Mutating a minibinder against a TNase-like domain-containing protein

Target, from an Alphaproteobacteria bacterium: MRQGWAAWTAQAVALAAAAWVFVAPAPATAQEATVSGRARALQADQIVIGTQRISLWGIDAPDPDQDRECVASNRVFYGCYTNAKRALEILVDLGPVECKDTGQKNYVNFPYMTCTMGGIDIAEDLVKSGWAFAFRLQTDKYVAAEATAKAAKKGMWQDGIRYTLPWEWREMNGRPLLGP

Starting binder, 94 residues: DLAARLEGFRPLSPAARRRKRERLRRKIREFLASASPELRRRLYRHMAKVNREYQRLEAELRGNSEGRLIVYNQALDEMLVVVTKLAEIDAASQ

Computed backbone of the complex, before any changes:
């Protein structure tokens, strides 16, 4: 009297466990959404791929509205935002961009992502070129790149370029710290 | 747009402009010596884009010799960035 019932119950449990494994989501630590394709620059630290707007994680670049306050040593308009956005435009136009979602969002719910083009970390390249600042509230990842740009007097680190830091400018103008 | 492109800029001296042009030519030659067909196509596509924009700005600046030199220098600078980044991509694939 051996149980066909026992064999059936063990088989049903095994099938249910197997179905659960194939249907159940991966552990939370493994789940990051990715976005890939041709990108356009929206702002100096923002891109779009298809319809997905993306803020570049871990950096802060000049905001559009502060551009006229960025001047050279002879008090002539320099255009920190204009130059920073152009640097991003050139970089993302060189090839397909791949982005990984950080799970963080700005104040209007656009995702922060880490993005590469041709193996180049886009945020790191902007910081190394002196067109964005390491945003230490988010991460220390780009602090070394910023130190390199400052020592080499790249971009906005050139002597005689005067500007307000983007997060300071937002605070002075009643803007959200994490915004867009 | 055009005003913002020129504001705060001064033309290079003829000698400095020649040196920059020669540096660009050298970087392009070095890149093309090892670049894949795909990376060469990317370079040529970007060169065509930069040349079209330069010709458009130059035409809008008829009668403005200083402005024409400024936009020429900006075109050289953009091409130097493009070839440098494409060379970085090429090196990373080695």
């Amino acid at each position: 009297m051996r149980q066909g019932w026992a064999a059936w119950t063990a088989q049903a449990v095994a099938l249910a466990a197997a179905a659960w494994v194939f249907v159940a989501p991966a552990p939370a630590t493994a789940q990051e959404a990715t976005v890939s394709g041709r990108a356009r620059a929206l702002q100096a630290d923002q891109i779009v791929i298809g319809t997905q707007r993306i803020s570049l994680w871990g950096i802060d670049a000049p905001d559009p509205d502060q551009d006229r306050e960025c001047v050279a040593s002879n008090r002539v308009f320099y255009g920190c935002y204009t130059n920073a956005k152009r640097a991003l435009e050139i970089l993302v136009d060189l090839g397909p961009v791949e982005c990984k979602d950080t799970g963080q969002k700005n104040y209007v719910n656009f995702p922060y992502m880490t993005c590469t083009m041709g193996g180049i970390d886009i945020a790191e390249d902007l910081v190394k070129s002196g067109w964005a600042f390491a945003f230490r509230l988010q991460t220390d990842k780009y602090v070394a790149a910023e130190a390199t740009a400052k020592a080499a007097k790249k971009g906005m680190w050139q002597d005689g370029i005067r500007y307000t830091l983007p997060w300071e400018w937002r605070e002075m103008n009643g803007r959200p710290l994490l915004g867009p | 747009d055009l005003a913002a492109r020129l504001e705060g800029f001064r033309p290079l001296s003829p000698a400095a402009r020649r040196r920059k042009r020669e540096r660009l030519r050298r970087k392009i030659r070095e890149f093309l010596a090892s670049a894949s067909p795909e990376l060469r196509r990317r370079l040529y596509r970007h060169m065509a884009k930069v040349n079209r924009e330069y010709q458009r700005l130059e035409a809008e600046l008829r009668g403005n010799s200083e402005g024409r030199l400024i936009v020429y220098n900006q075109a050289l600078d953009e091409m130097l960035v493009v070839v440098t980044k494409l060379a970085e991509i090429d090196a990373a694939s080695q």

The site centres on a target helix bearing R86, I90, L91, D93 and L94, beside a loop running from M117 to I120. The binder meets it mainly with its third and fourth helices. Every structure and change in binding described here comes from computation, not measurement.

1. The starting binder is the current lead. Its H46, in helix 3, hydrogen-bonds to target D93 and rests against D93 and L94, while its S36, G67 and A92 make no lasting contact. Is the S36→P + H46→Q + G67→Q + A92→R variant predicted to hold the target as well as before?

Result: Yes, and even better, so it becomes the current lead. The binder shifts, Q46 keeps only the contact with target L94, and R92 hydrogen-bonds to the backbone of target G119. Binder L86 also reaches target L94. The new anchor on the loop may help, but no single mutation can be credited.

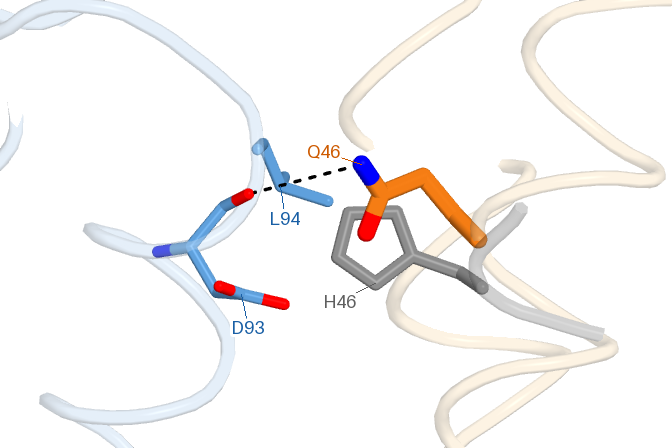
H46→Q beside target D93 and L94, with the old side chain gray, the new one orange and target residues blue. Each close-up shows one of several predicted models, with close polar atoms joined by dashes; a bond that most other predictions lack is treated as absent in the text.

2. Binder Q46 leans on target L94. Does Q46→I make a stronger predicted binder, a weaker one, or no change?

Result: Essentially no change, and the current lead stays. The pose shifts, but I46 still meets target L94, suggesting that either side chain can cover this leucine.

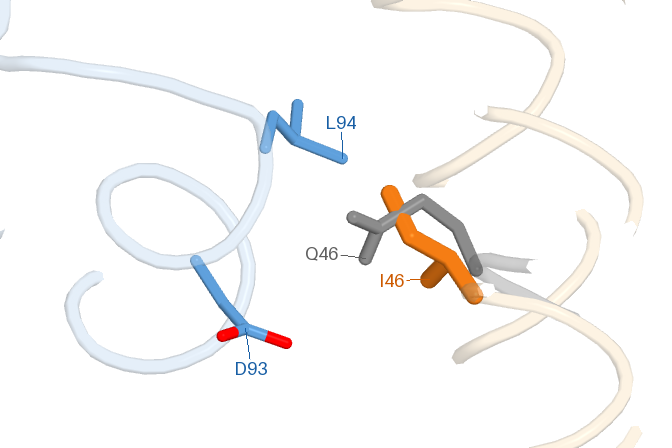
Q46→I beside target D93 and L94.

3. Binder loop residue F9 touches target S73 and D159, and E53 in helix 3 forms a salt bridge with target R86. Does the F9→T + E53→R variant lose predicted affinity?

Result: No, it gains, and both mutations carry forward. T9 hydrogen-bonds to the backbone of target D159 and fits against A72, G160 and I161. R53 lies against target R86 despite their shared positive charge. Arginines can stack their flat ends, which may offset the repulsion, though either mutation could account for the gain.

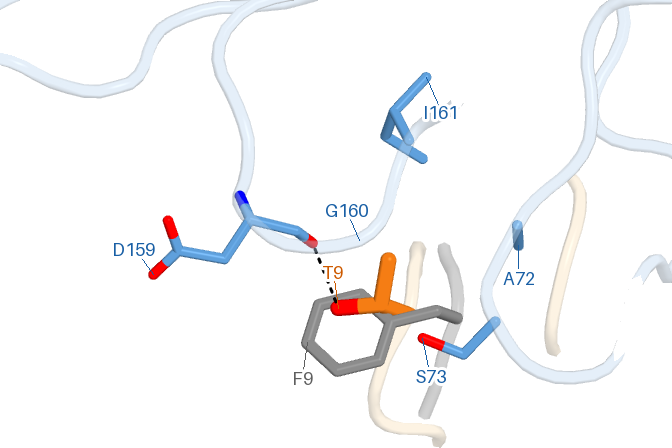
F9→T with target A72, S73, D159, G160 and I161.

4. Binder I89, in helix 4, sits against target M117, G118 and I120. Would you expect I89→A to loosen the hold?

Result: No, the modelled hold is about the same, and the current lead keeps I89. Alanine reaches only target G118, and several contacts with target L94 disappear. Binder K85 gains contact with target L91 and D125, perhaps compensating.

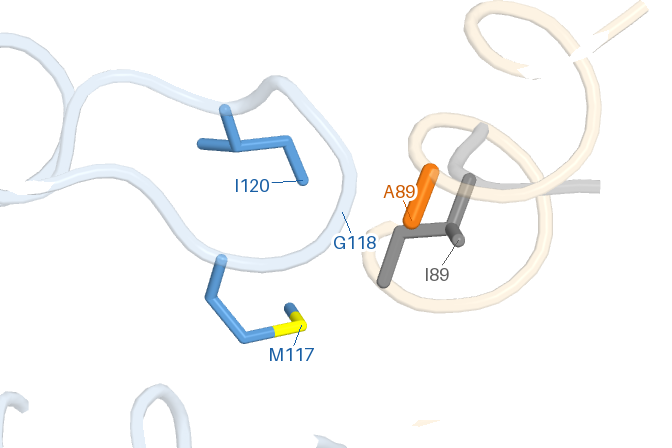
I89→A with target M117, G118 and I120.

5. Binder R5, in helix 1, grazes target F77, Y78, T82 and N83, while binder Y54 has no steady partner. In helix 4, L86 meets target L94 and I89 meets the target's M117 loop. Is R5→Y + Y54→F + L86→I + I89→T predicted to disrupt association?

Result: Yes, severely, and the design is dropped. I86 loses target L94, while T89 keeps the loop contacts but brings a hydroxyl to a greasy patch. Y5 only brushes the target and F54 stays clear. Binder T9 also loses its hydrogen bond, so several losses may be adding up.

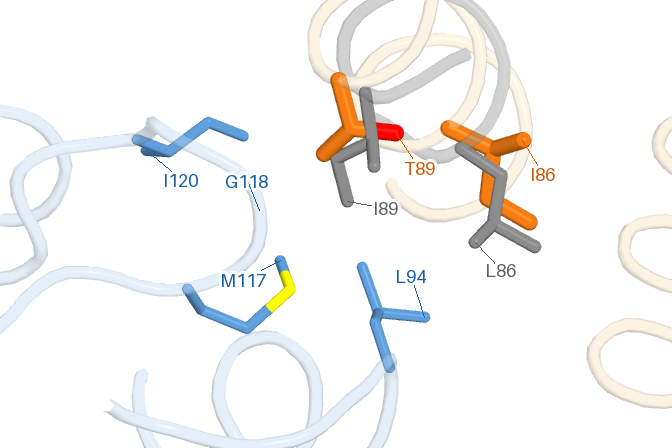
I89→T + L86→I with target L94, M117, G118 and I120.

6. Binder R5 skims the target, R53 lies against target R86, and I89 rests on the target's M117 loop. Binder E78, in helix 4, touches target I90 and forms a salt bridge with R86. Does R5→A + R53→S + E78→Q + I89→L enhance predicted binding?

Result: No, it greatly reduces it, and the current lead stands. The binder cannot be placed reliably, so its new contacts are unknown. Changing both partners of target R86 at once is a plausible cause.

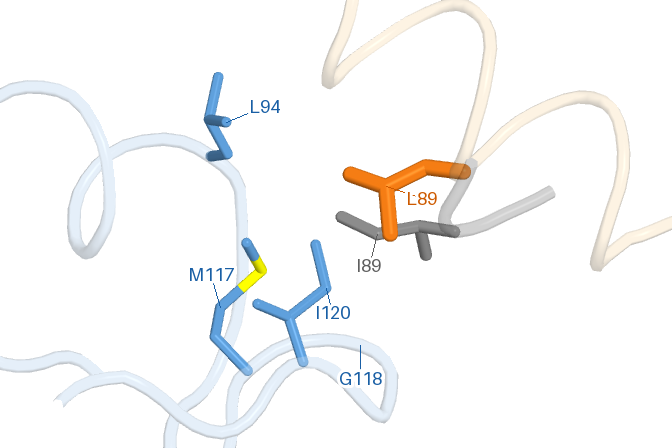
I89→L with target L94, M117, G118 and I120.

7. Binder L86 presses against target L94. With L86→I alone, is the binder expected to hold on as well as before?

Result: No, it holds less well in the prediction, so leucine stays. I86 still touches target L94, and the contacts do not explain the loss. Branching closer to the backbone may suit this helical position less well.

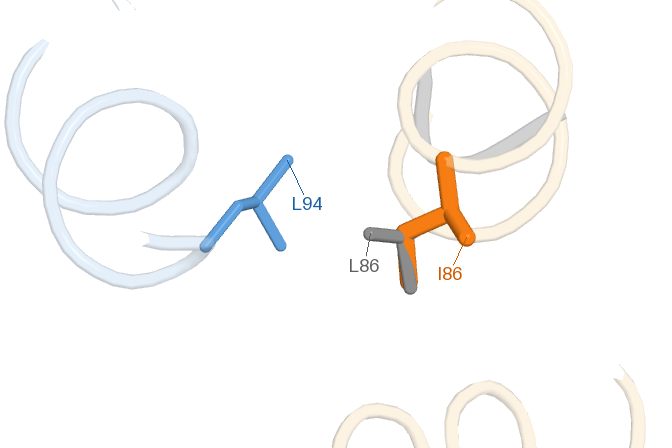
L86→I beside target L94.

8. Binder E78 pairs its charge with target R86 and lies against I90. Where does E78→L fall in the prediction: stronger binder, weaker binder, or no change?

Result: A much weaker predicted binder, which is not kept. No dependable bound arrangement emerges. Leucine could in principle cover target I90 but cannot form a salt bridge, which suggests that the carboxylate matters.

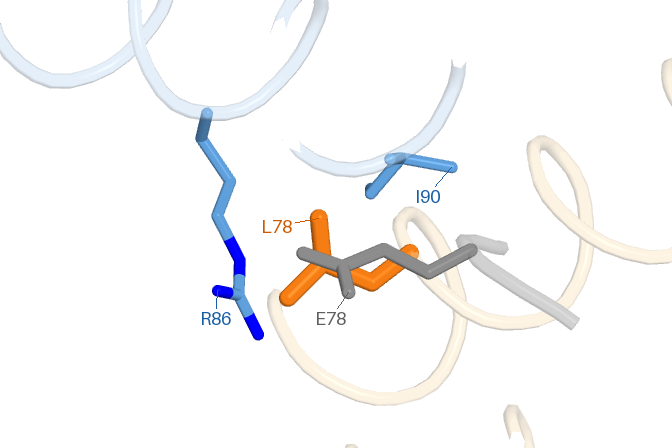
E78→L with target R86 and I90.

9. Binder E78 bridges to target R86, and binder I89 covers target M117, G118 and I120. Does the E78→Q + I89→A variant lose computed affinity?

Result: Yes, a great deal, and it is set aside with its position on the target uncertain. Since I89→A alone was tolerated, E78→Q is the likelier cause. Glutamine has nearly the shape of glutamate, so this points to the missing charge.

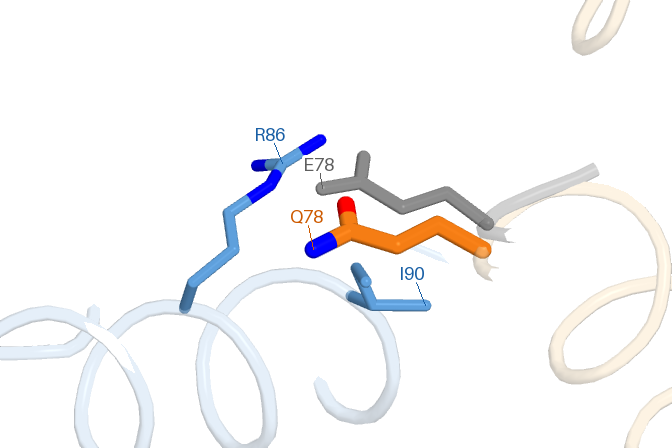
E78→Q with target R86 and I90, the variant laid onto the earlier design's pose.

10. Binder G8 brushes target Y78 and Q158, and binder T9 bonds to the backbone of target D159. Binder Y54 has no lasting contact, while E78 meets target R86 and I90. Would you expect G8→H + T9→H + Y54→Q + E78→Y to loosen the hold?

Result: Yes, the predicted hold loosens, and the current lead remains. In a shifted pose, H8 skims target V76 to Y78, while H9 and Q54 have no steady partners. Binder Y78 keeps target I90 but loses R86. Losing both the salt bridge and the T9 contacts probably contributes.

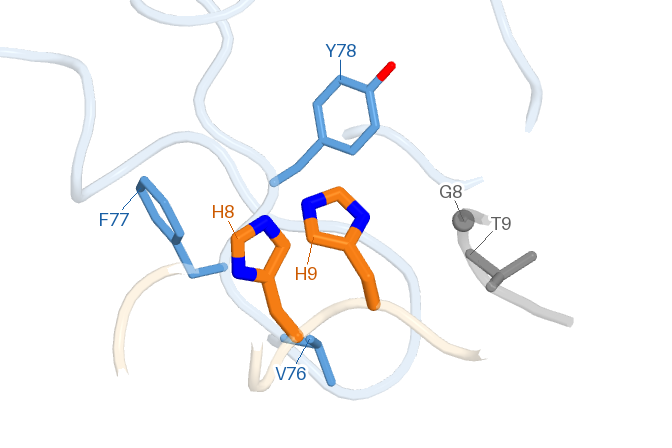
T9→H + G8→H with target V76, F77 and Y78, the old binder laid onto the new pose.

11. Binder T84, in helix 4, makes no sustained contact with the target. Does T84→E disrupt the modelled association?

Result: No, it promotes it, and this design becomes the current lead. E84 has no steady target partner either, so the effect seems indirect. The pose shifts: binder Q46 settles against target D93 and binder K85 against target L91 and D125, while binder T9 loses its hydrogen bond. Glutamate favors a helix more than threonine does and may steady helix 4.

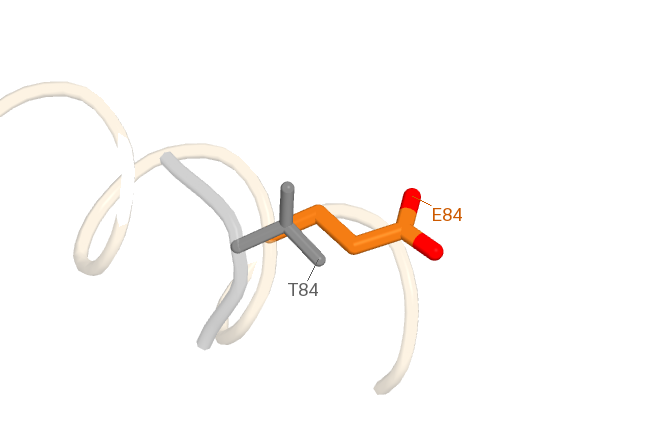
T84→E, with no target residue near enough to draw.

12. Binder I89 still sits on target M117, G118 and I120. Is I89→L expected to enhance binding?

Result: No, predicted binding falls, and isoleucine stays. L89 touches the same three residues in a shifted pose, and contacts are even gained elsewhere, so they offer no clear explanation. Because alanine was tolerated in an earlier lead, awkwardly shaped bulk may cost more here than missing bulk.

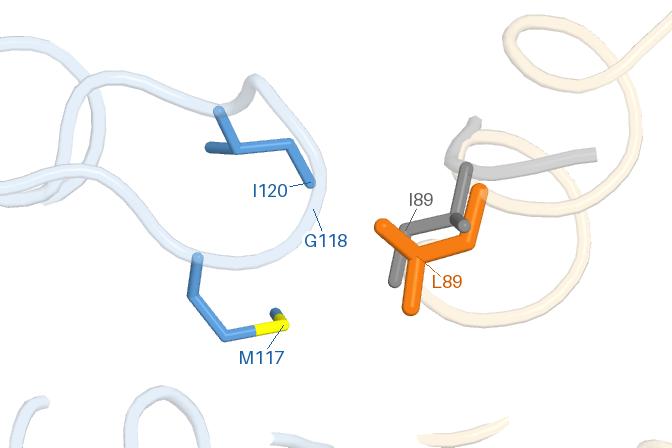
I89→L with target M117, G118 and I120.

13. Binder R53 lies against the like-charged target R86. Does the R53→T variant hold on as well as before in the prediction?

Result: No, its modelled hold is far weaker, and R53 is retained. The binder shifts and T53 hardly reaches target R86. The long arginine's contact seems to be worth more than relief from charge repulsion.

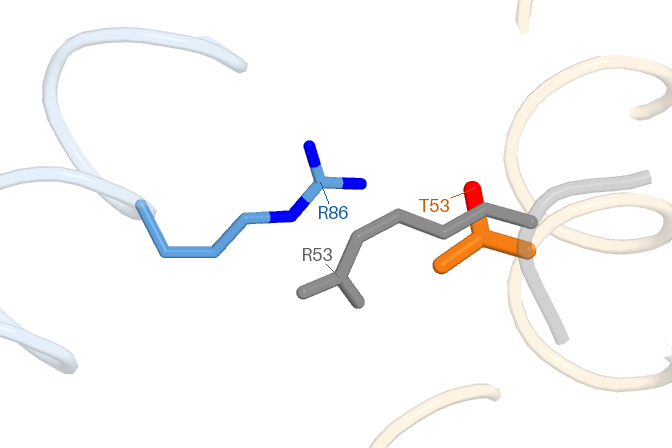
R53→T beside target R86.

14. Binder R5 rests on target F77. In helix 3, R42 and Q46 hydrogen-bond to the backbones of target L94 and D93 respectively, and R53 meets target R86. Is R5→N + R42→Q + Q46→F + R53→K predicted to bind more strongly, more weakly, or the same?

Result: Far more weakly, so the current lead stays. The pose moves and both hydrogen bonds vanish, although F46 still covers target D93 and L94. N5 only grazes target F77, and K53 keeps a like charge near target R86 without the close fit. Any of these changes may contribute.

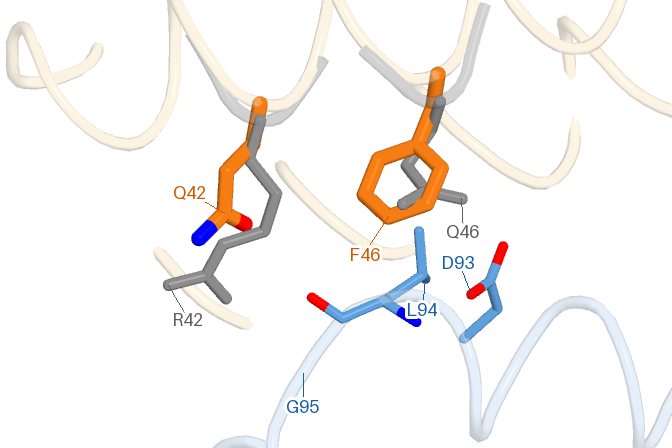
Q46→F + R42→Q with target D93, L94 and G95.

15. Binder loop residue E7 brushes target V76. Binder Q46 and R92 bond to the backbones of target D93 and G119, and binder I89 covers the target's M117 loop. Does the E7→F + Q46→K + I89→Q + R92→T variant lose predicted affinity?

Result: Yes, heavily, and it is not adopted. Its placement is too uncertain for contacts to be read. A polar residue at 89 and a short one at 92 may weaken the grip on the loop, but the four effects cannot be separated.

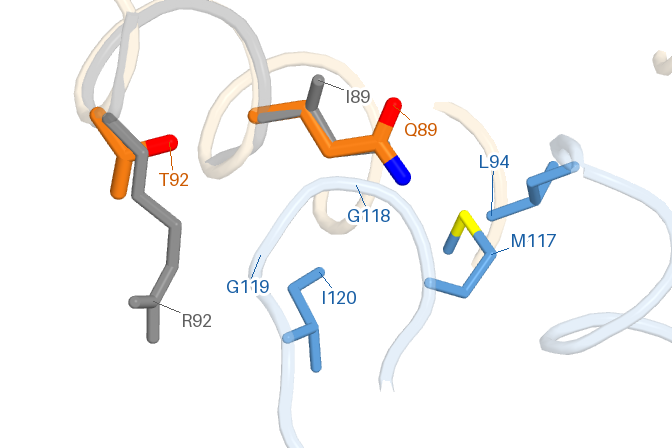
I89→Q + R92→T with target L94, M117, G118, G119 and I120, the variant laid onto the earlier design's pose.

The best overall is design 11, which carries F9→T + S36→P + H46→Q + E53→R + G67→Q + T84→E + A92→R. It is predicted to bind far better than the start, with a confidently modelled interface.

Final binder: DLAARLEGTRPLSPAARRRKRERLRRKIREFLASAPPELRRRLYRQMAKVNRRYQRLEAELRGNSEQRLIVYNQALDEMLVVVEKLAEIDARSQ

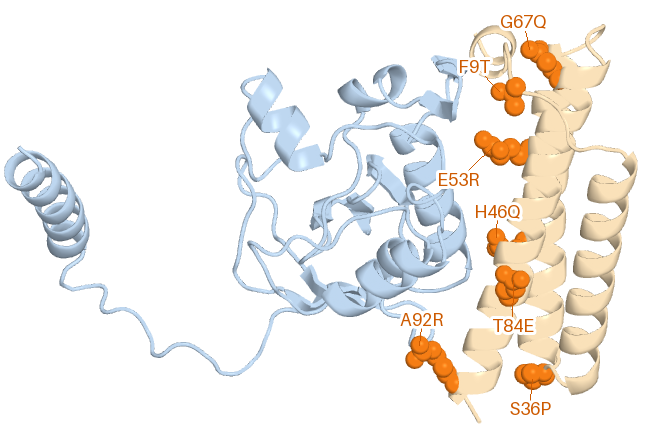
The final complex, with the target pale blue, the binder pale orange and the side chains that differ from the start as orange spheres.

What does this target want from a binder? The predictions favor meeting target R86 with a glutamate at binder position 78 and an arginine at 53. Around target L94 they favor nonpolar side chains, with V82 in contact and leucine preferred over isoleucine at binder position 86. Binder R42, Q46 and R92 donate hydrogen bonds to the target backbone, although isoleucine was tolerated at 46. Binder K49 and K85 form salt bridges with target D93 and D125, but like V82 they were never varied.

The predictions also favor isoleucine at binder position 89, where alanine was tolerated, and glutamate at 84, away from direct contact. They argue against removing the charge at 78, shortening the side chain at 53, or treating leucine and isoleucine as interchangeable.